# Shaping a nanobody against the endoribonuclease YbeY

Our target was YbeY from Gammaproteobacteria: MSTIVIDYQTESIPDDWLYPAEWRIQRWLDCALTVLAIDEALEVTIRLVDNDEITELNAEYRGKNAPTNVLSFPCDWDLPEEPRLLGDIVIAVQIVNQEAKAQKKKMEQHWAHMTIHGLLHLLDYDHIEEKEAQIMEDLERTILAQLGFPDPYCA

Our starting binder was this nanobody: QVQLQESGGGLVQAGGSLRLSCTASGRSFSLYVMGWFRQAPGKDREFVAAIGGRGTRTDNAGSVKGRFTISRDNAKNTVYLQMNSLKPEDTAVYYCAAALGRRGLRAEDFRYWGQGTQVTVSS

Here is the predicted structure of the unmutated complex.
Amino acid sequence: MSTIVIDYQTESIPDDWLYPAEWRIQRWLDCALTVLAIDEALEVTIRLVDNDEITELNAEYRGKNAPTNVLSFPCDWDLPEEPRLLGDIVIAVQIVNQEAKAQKKKMEQHWAHMTIHGLLHLLDYDHIEEKEAQIMEDLERTILAQLGFPDPYCA
Amino acid sequence: QVQLQESGGGLVQAGGSLRLSCTASGRSFSLYVMGWFRQAPGKDREFVAAIGGRGTRTDNAGSVKGRFTISRDNAKNTVYLQMNSLKPEDTAVYYCAAALGRRGLRAEDFRYWGQGTQVTVSS
């Protein structure tokens, strides 16, 4: 079984905002690595941010002056160290919670989906082209089903 | 936008030590790869050291391995370069640099730069 170490950063948002406890994130990522058959020691940062912070990061990284729900910053640093540093998943708390409410999804279901989505981007999956999007979405469905969540792409 | 400000440069005798500091603006500091580069007169800017956002991963140019140590304090938005056993060939302007979503450790991979601080090592 692979082990993934999480650096869970919540310092930039108010303590009274609703977001998952770290042990939930750990469970979701452990399940994802099992489904992906990844058997190596990994490290990831998960940073929770407000809409203003993610807008600044999105403008800098993708050239888009708009908020987004999740950004992933892969680590391509070619160093032979364990655990392997995957990079950063940055999650906009307000947007993810608003999306869950608007889509009538349980908060945990939507947060798990967004977290797994961010992980797959760090692992170099992409949904820009139609074929790649299908592969990524199928993996997300499989991982979420293993966690007991419904298909996130089903109306 | 990240703004970077170096400090700690100066004149030092060969064999001596200096510690450079670089402070960064903003609240996303822990996501940036921070680096130090240097430029001697008439030469290209060269990589010195880099540190990942958490501070657990570092890389040093071969010419400074064992002598220079990069570190960071994310609570203070500061990156440091501890320079020991300084040699006259370490004389240069030292630049702090930052990158988000890094591809490599060349100068062109870093988007933000400080104005530099002079380090002069006398023989």
């Amino acid at each position: 079984m692979s082990t993934i170490v999480i650096d869970y950063q919540t310092e930039s948002i108010p303590d009274d905002w609703l977001y998952p406890a770290e042990w939930r994130i750990q469970r979701w990522l452990d399940c994802a690595l099992t489904v992906l058959a990844i058997d190596e020691a990994l490290e990831v940062t998960i940073r929770l941010v407000d809409n203003d912070e993610i807008t600044e990061l999105n403008a800098e990284y993708r050239g888009k002056n708009a908020p987004t729900n999740v950004l992933s910053f892969p680590c391509d640093w070619d160093l032979p160290e364990e655990p392997r540093l995957l990079g950063d998943i940055v999650i906009a708390v307000q947007i993810v919670n608003q999306e869950a409410k608007a889509q009538k999804k349980k908060m945990e279901q939507h947060w798990a989906h967004m977290t797994i989505h961010g992980l797959l981007h760090l692992l170099d999956y992409d949904h820009i082209e139609e074929k790649e999007a299908q592969i990524m979405e199928d993996l997300e469905r499989t991982i979420l089903a293993q966690l007991g969540f419904p298909d996130p792409y089903c109306a | 936008q990240v703004q970077l400000q170096e400090s700690g440069g100066g004149l030092v005798q060969a064999g001596g030590s200096l510690r450079l500091s670089c402070t960064a603006s903003g609240r996303s500091f822990s996501l940036y790869v921070m680096g130090w580069f240097r430029q001697a007169p008439g030469k290209d800017r060269e990589f010195v050291a880099a540190i990942g956002g958490r501070g657990t991963r570092t890389d040093n140019a071969g010419s400074v391995k064992g002598r220079f140590t990069i570190s960071r304090d994310n609570a203070k938005n500061t990156v440091y370069l501890q320079m020991n056993s300084l040699k006259p060939e370490d004389t240069a302007v030292y630049y702090c640099a930052a990158a988000l979503g890094r591809r490599g450790l060349r100068a062109e991979d870093f988007r933000y730069w400080g104005q530099g601080t002079q380090v002069t090592v006398s023989s």

The site spanned a helical stretch of the target carrying Glu53, Leu57, Glu60 and Tyr61, strands bearing Arg47, Phe73 and Val90, and an acidic loop around Trp77. Residues are numbered sequentially along each chain, not by an antibody scheme. None of these nanobodies was made or tested: structures and binding effects alike were computed.

## 1. V33A

We began in CDR1, where the binder's Val33 rested against the target's Trp77. With V33A, binding was predicted to stay about the same, so we kept the starting design. Alanine still reached that ring, suggesting that valine's extra methyl groups added little.

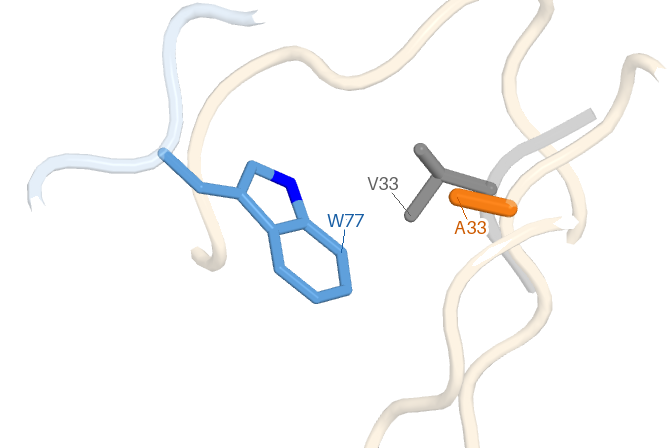
V33A beside the target's Trp77, with the old side chain gray, the new one orange and target residues blue. Throughout, dashed lines are the polar contacts of just the one model drawn; the text counts only contacts that most of the models share.

## 2. R103H

In CDR3, the binder's Arg103 lay against the target's Asp76. After R103H, the complex was expected to form about as readily, and we set the change aside. Histidine only grazed the aspartate, so this contact apparently carried little weight.

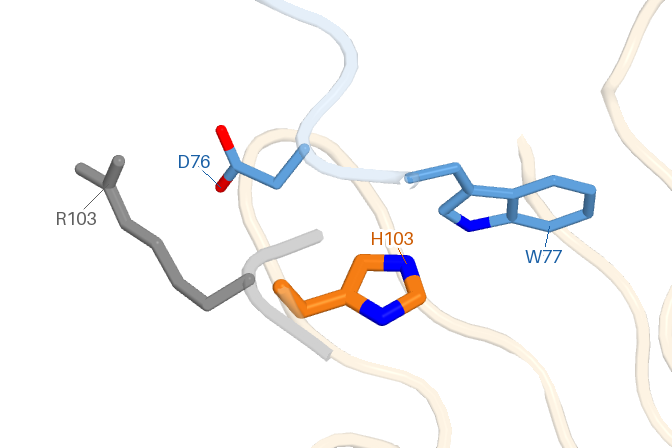
R103H with the target's Asp76 and Trp77.

## 3. L105F and R111G

This round paired L105F with R111G. The binder's Leu105 had touched the target's Trp77, while its Arg111 leaned on the target's Glu60 and hydrogen-bonded to that residue's backbone.

The pair left the binder about equally potent in the prediction, and neither change was kept. Phenylalanine maintained the tryptophan contact, while glycine made no lasting contact. Both changes may have been harmless, or their effects may have cancelled.

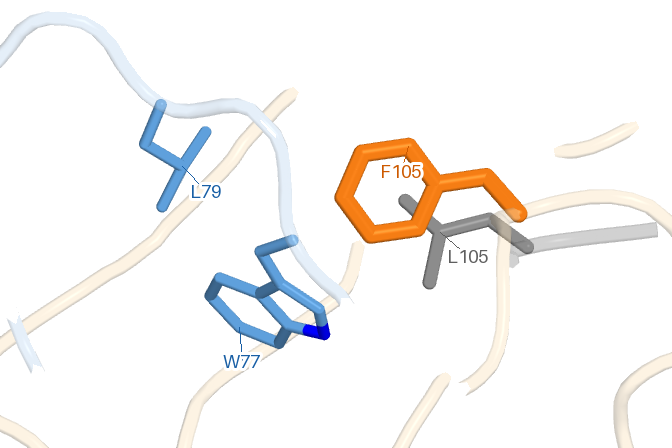
L105F with the target's Trp77 and Leu79.

## 4. R27Y

The binder's Arg27, in CDR1, formed salt bridges with the target's Asp50 and Glu53, and its backbone hydrogen-bonded to the target's Arg47. When R27Y was applied, predicted binding weakened, and we dropped it.

Tyrosine lay against the target's Glu53 and Glu56, but the salt bridges and backbone bond were gone. A neutral ring probably could not replace a positive charge on so acidic a patch.

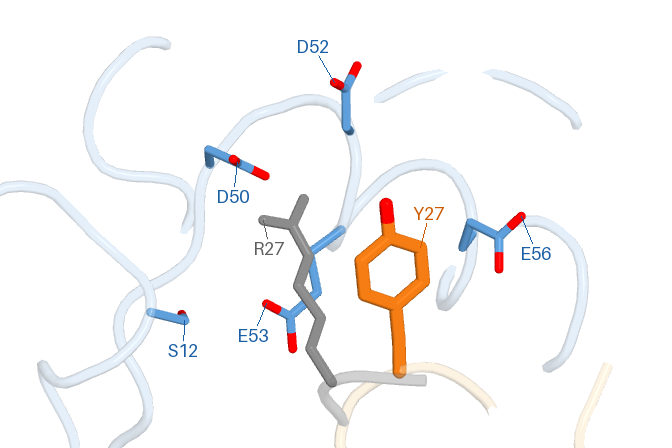
R27Y with the target's Asp50, Asp52, Glu53 and Glu56.

## 5. S30G and G101A

Next came S30G with G101A. The binder's Ser30 had hydrogen-bonded to the target's Gln9 and Arg47, and its Gly101 had skimmed the target's Tyr61 and Phe73.

The modelled complex formed about as readily, so the starting design stayed. The serine's bonds disappeared, while the new alanine settled against the target's Tyr61. Perhaps one offset the other, but neither was tried alone.

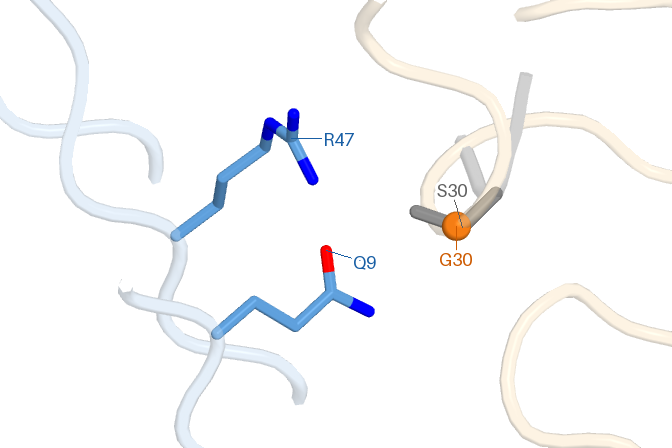
S30G with the target's Gln9 and Arg47.

## 6. A50L

In CDR2, the binder's Ala50 also touched the target's Trp77. A50L left predicted potency roughly level and was not adopted. Leucine met the same ring, so there seemed to be room for extra bulk but no reward for it.

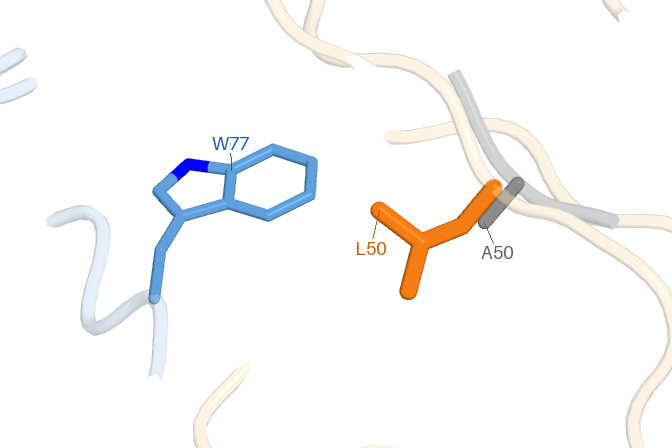
A50L beside the target's Trp77.

## 7. L100F

The binder's Leu100, in CDR3, sat against the target's Glu60 and Phe73. With L100F, the computed interaction weakened, and leucine stayed.

Phenylalanine reached the target's Leu57, Tyr61 and Phe73 but lost Glu60. Those hydrophobic neighbours look suitable, so the contacts alone did not explain the decline. The rigid ring may have fitted less comfortably.

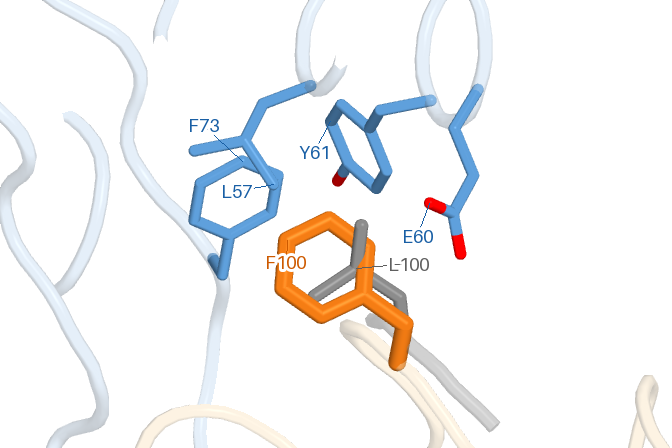
L100F among the target's Leu57, Glu60, Tyr61 and Phe73.

## 8. S28G

Back in CDR1, the binder's Ser28 hydrogen-bonded to the target's Glu53. After S28G, the complex was predicted to form far less readily, and we rejected the change.

No reliable bound arrangement emerged, leaving no new contacts to inspect. Glycine removes the hydroxyl and loosens the backbone, and either could have unsettled the loop.

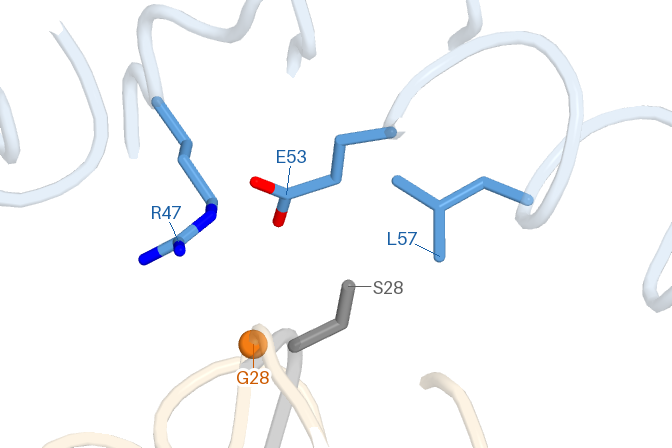
S28G with the target's Arg47, Glu53 and Leu57.

## 9. L31W

The binder's Leu31 nestled among the target's Arg47, Leu57, Asp88 and Val90. L31W made the binder far less potent in the prediction and was discarded. Its placement on the target became uncertain. Plausibly, the pocket suited leucine's size and shape and could not accommodate an indole.

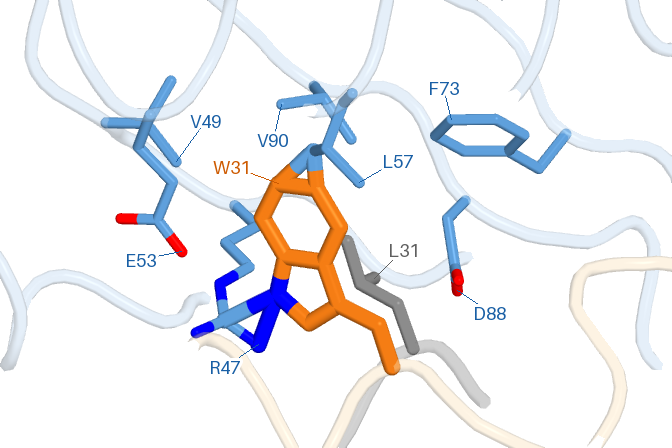
L31W among the target's Arg47, Leu57, Phe73, Asp88 and Val90.

## 10. R102G

In CDR3, the binder's Arg102 lay across the target's Cys75 and Trp77. When R102G was applied, predicted binding strengthened, and this became the best design so far.

The glycine formed backbone-to-backbone hydrogen bonds with the target's Pro74 and Asp76. Nearby, the binder's Leu100 gained contact with the target's Leu57 and Tyr61, and the binder's Arg103 also reached that tyrosine. Shedding the side chain probably let the main chains approach closely enough to pair.

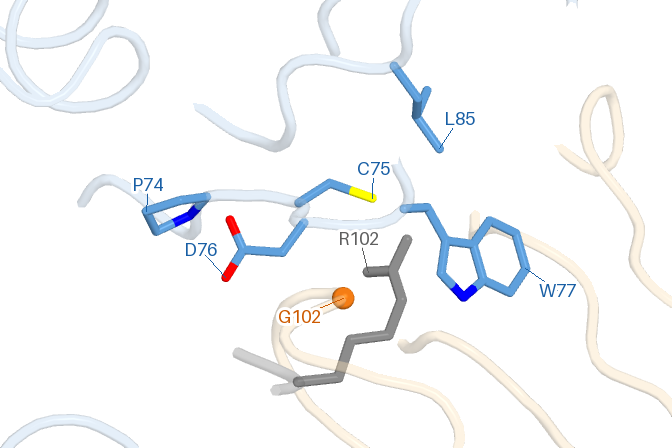
R102G with the target's Pro74, Cys75, Asp76 and Trp77.

## 11. L31S

With R102G in place, we tried L31S at the binder's leucine that sat among the target's Arg47, Leu57, Asp88 and Val90. The complex was expected to form far less readily, so leucine remained.

No dependable binding arrangement was found. A small polar residue likely left the pocket underfilled, a misfit opposite to tryptophan's.

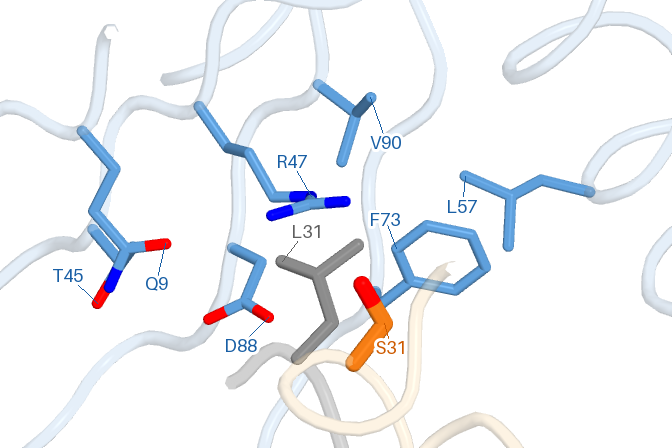
L31S among the target's Arg47, Leu57, Asp88 and Val90.

## 12. L31T

L31T put threonine into that same pocket beside the target's Arg47 and Val90. Predicted potency fell far below that of the best design so far, and the change was dropped.

Threonine hydrogen-bonded to the target's Arg47 and touched its Phe73, but lost leucine's packing, and contacts shifted elsewhere too. Taken together, the substitutions suggested a need for a medium-sized hydrophobic side chain, which a hydrogen bond could not replace.

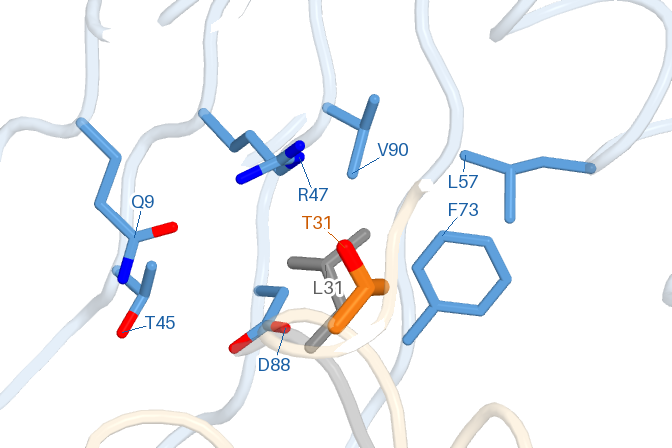
L31T among the target's Arg47, Leu57, Phe73 and Val90.

## 13. D59Y

The binder's Asp59, in CDR2, touched the target's Leu79. With D59Y, modelled binding held about steady, so we kept aspartate. Tyrosine met the same leucine, while the binder's Arg27 lost its backbone bond to the target's Arg47. The aromatic ring apparently offered no net advantage.

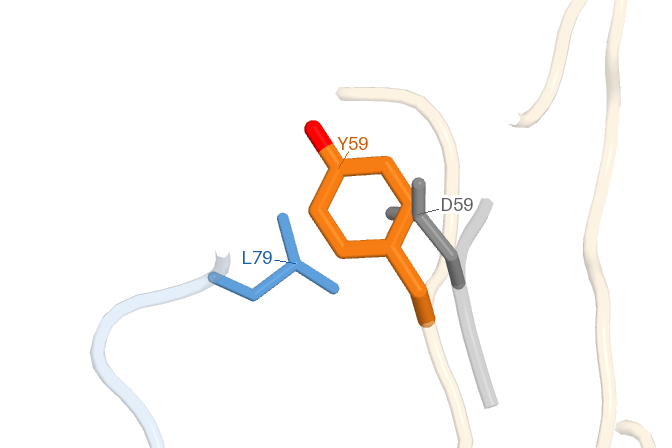
D59Y beside the target's Leu79.

## 14. A99G and L105N

This round combined A99G and L105N in CDR3. The binder's Ala99 had no persistent target contact, and its Leu105 rested on the target's Trp77. The complex was predicted to form far more readily, making this the best design so far.

The new glycine merely brushed the target's Tyr61, and the asparagine made no stable contact. Elsewhere, the binder's Leu100 gained a backbone hydrogen bond to that tyrosine, and its Ser30 added bonds to the target's Gln9 and Glu11. The binder's Tyr32 let go of the target's Glu60. The benefit was probably indirect, through reseating of the loops, and neither change could be credited alone.

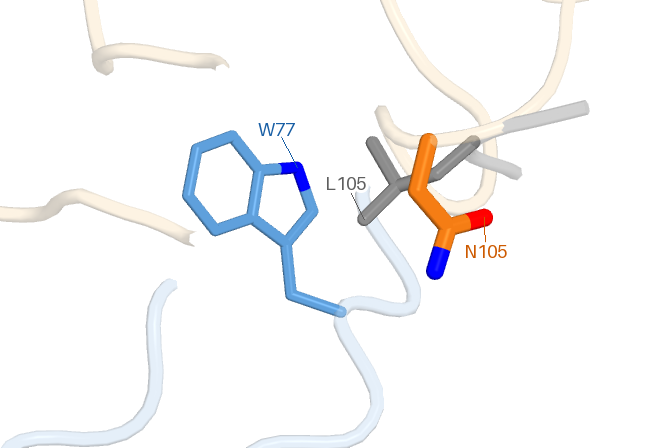
L105N beside the target's Trp77.

## 15. G52N

In CDR2, the binder's Gly52 lightly touched the target's Trp77. G52N made the binder more potent in the prediction, and we kept it. Asparagine packed against the target's Leu85, probably filling space that glycine had left empty.

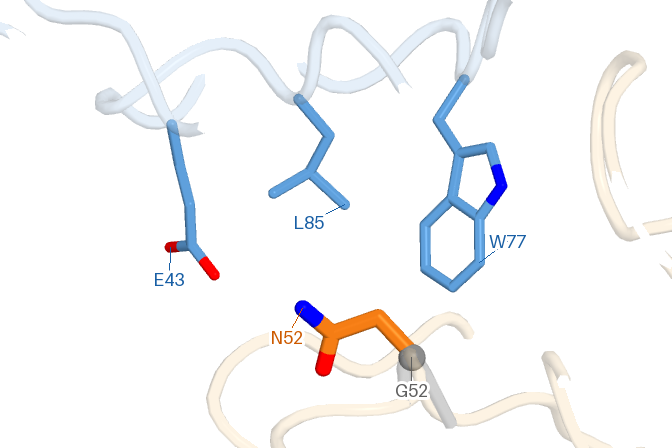
G52N with the target's Glu43, Trp77 and Leu85.

## What this target wants from a binder

The best design overall carried G52N, A99G, R102G and L105N. It had a confidently modelled interface and was predicted to bind far better than the start.

Its sequence was: QVQLQESGGGLVQAGGSLRLSCTASGRSFSLYVMGWFRQAPGKDREFVAAINGRGTRTDNAGSVKGRFTISRDNAKNTVYLQMNSLKPEDTAVYYCAAGLGGRGNRAEDFRYWGQGTQVTVSS

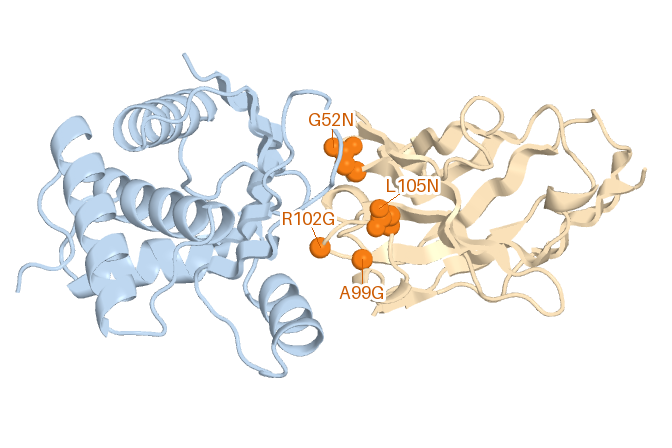
The final complex, with the target pale blue, the binder pale orange and side chains that differ from the start as orange spheres.

In the binder's CDR1, the predictions favored positively charged Arg27 facing the target's Asp50 and Glu53, the hydroxyl of Ser28 bonding to that glutamate, and Leu31 filling the pocket by the target's Arg47 and Val90. They argued against tyrosine at 27, glycine at 28, and either a bulky or a small polar residue at 31.

In the binder's CDR3, they favored leucine over phenylalanine at 100, beside the target's Tyr61 and Phe73, and glycine at 102 for backbone pairing with the target's Pro74 and Asp76. The binder's Gly99 and Asn105 were supported only as a pair. In CDR2, the predictions preferred Asn52, a modest side chain reaching the target's Leu85.

Extra bulk against the target's Trp77 or Leu79 brought no evident predicted gain. What the predictions favored was an intact CDR1 anchor and a CDR3 trimmed enough to bring its backbone up to the target.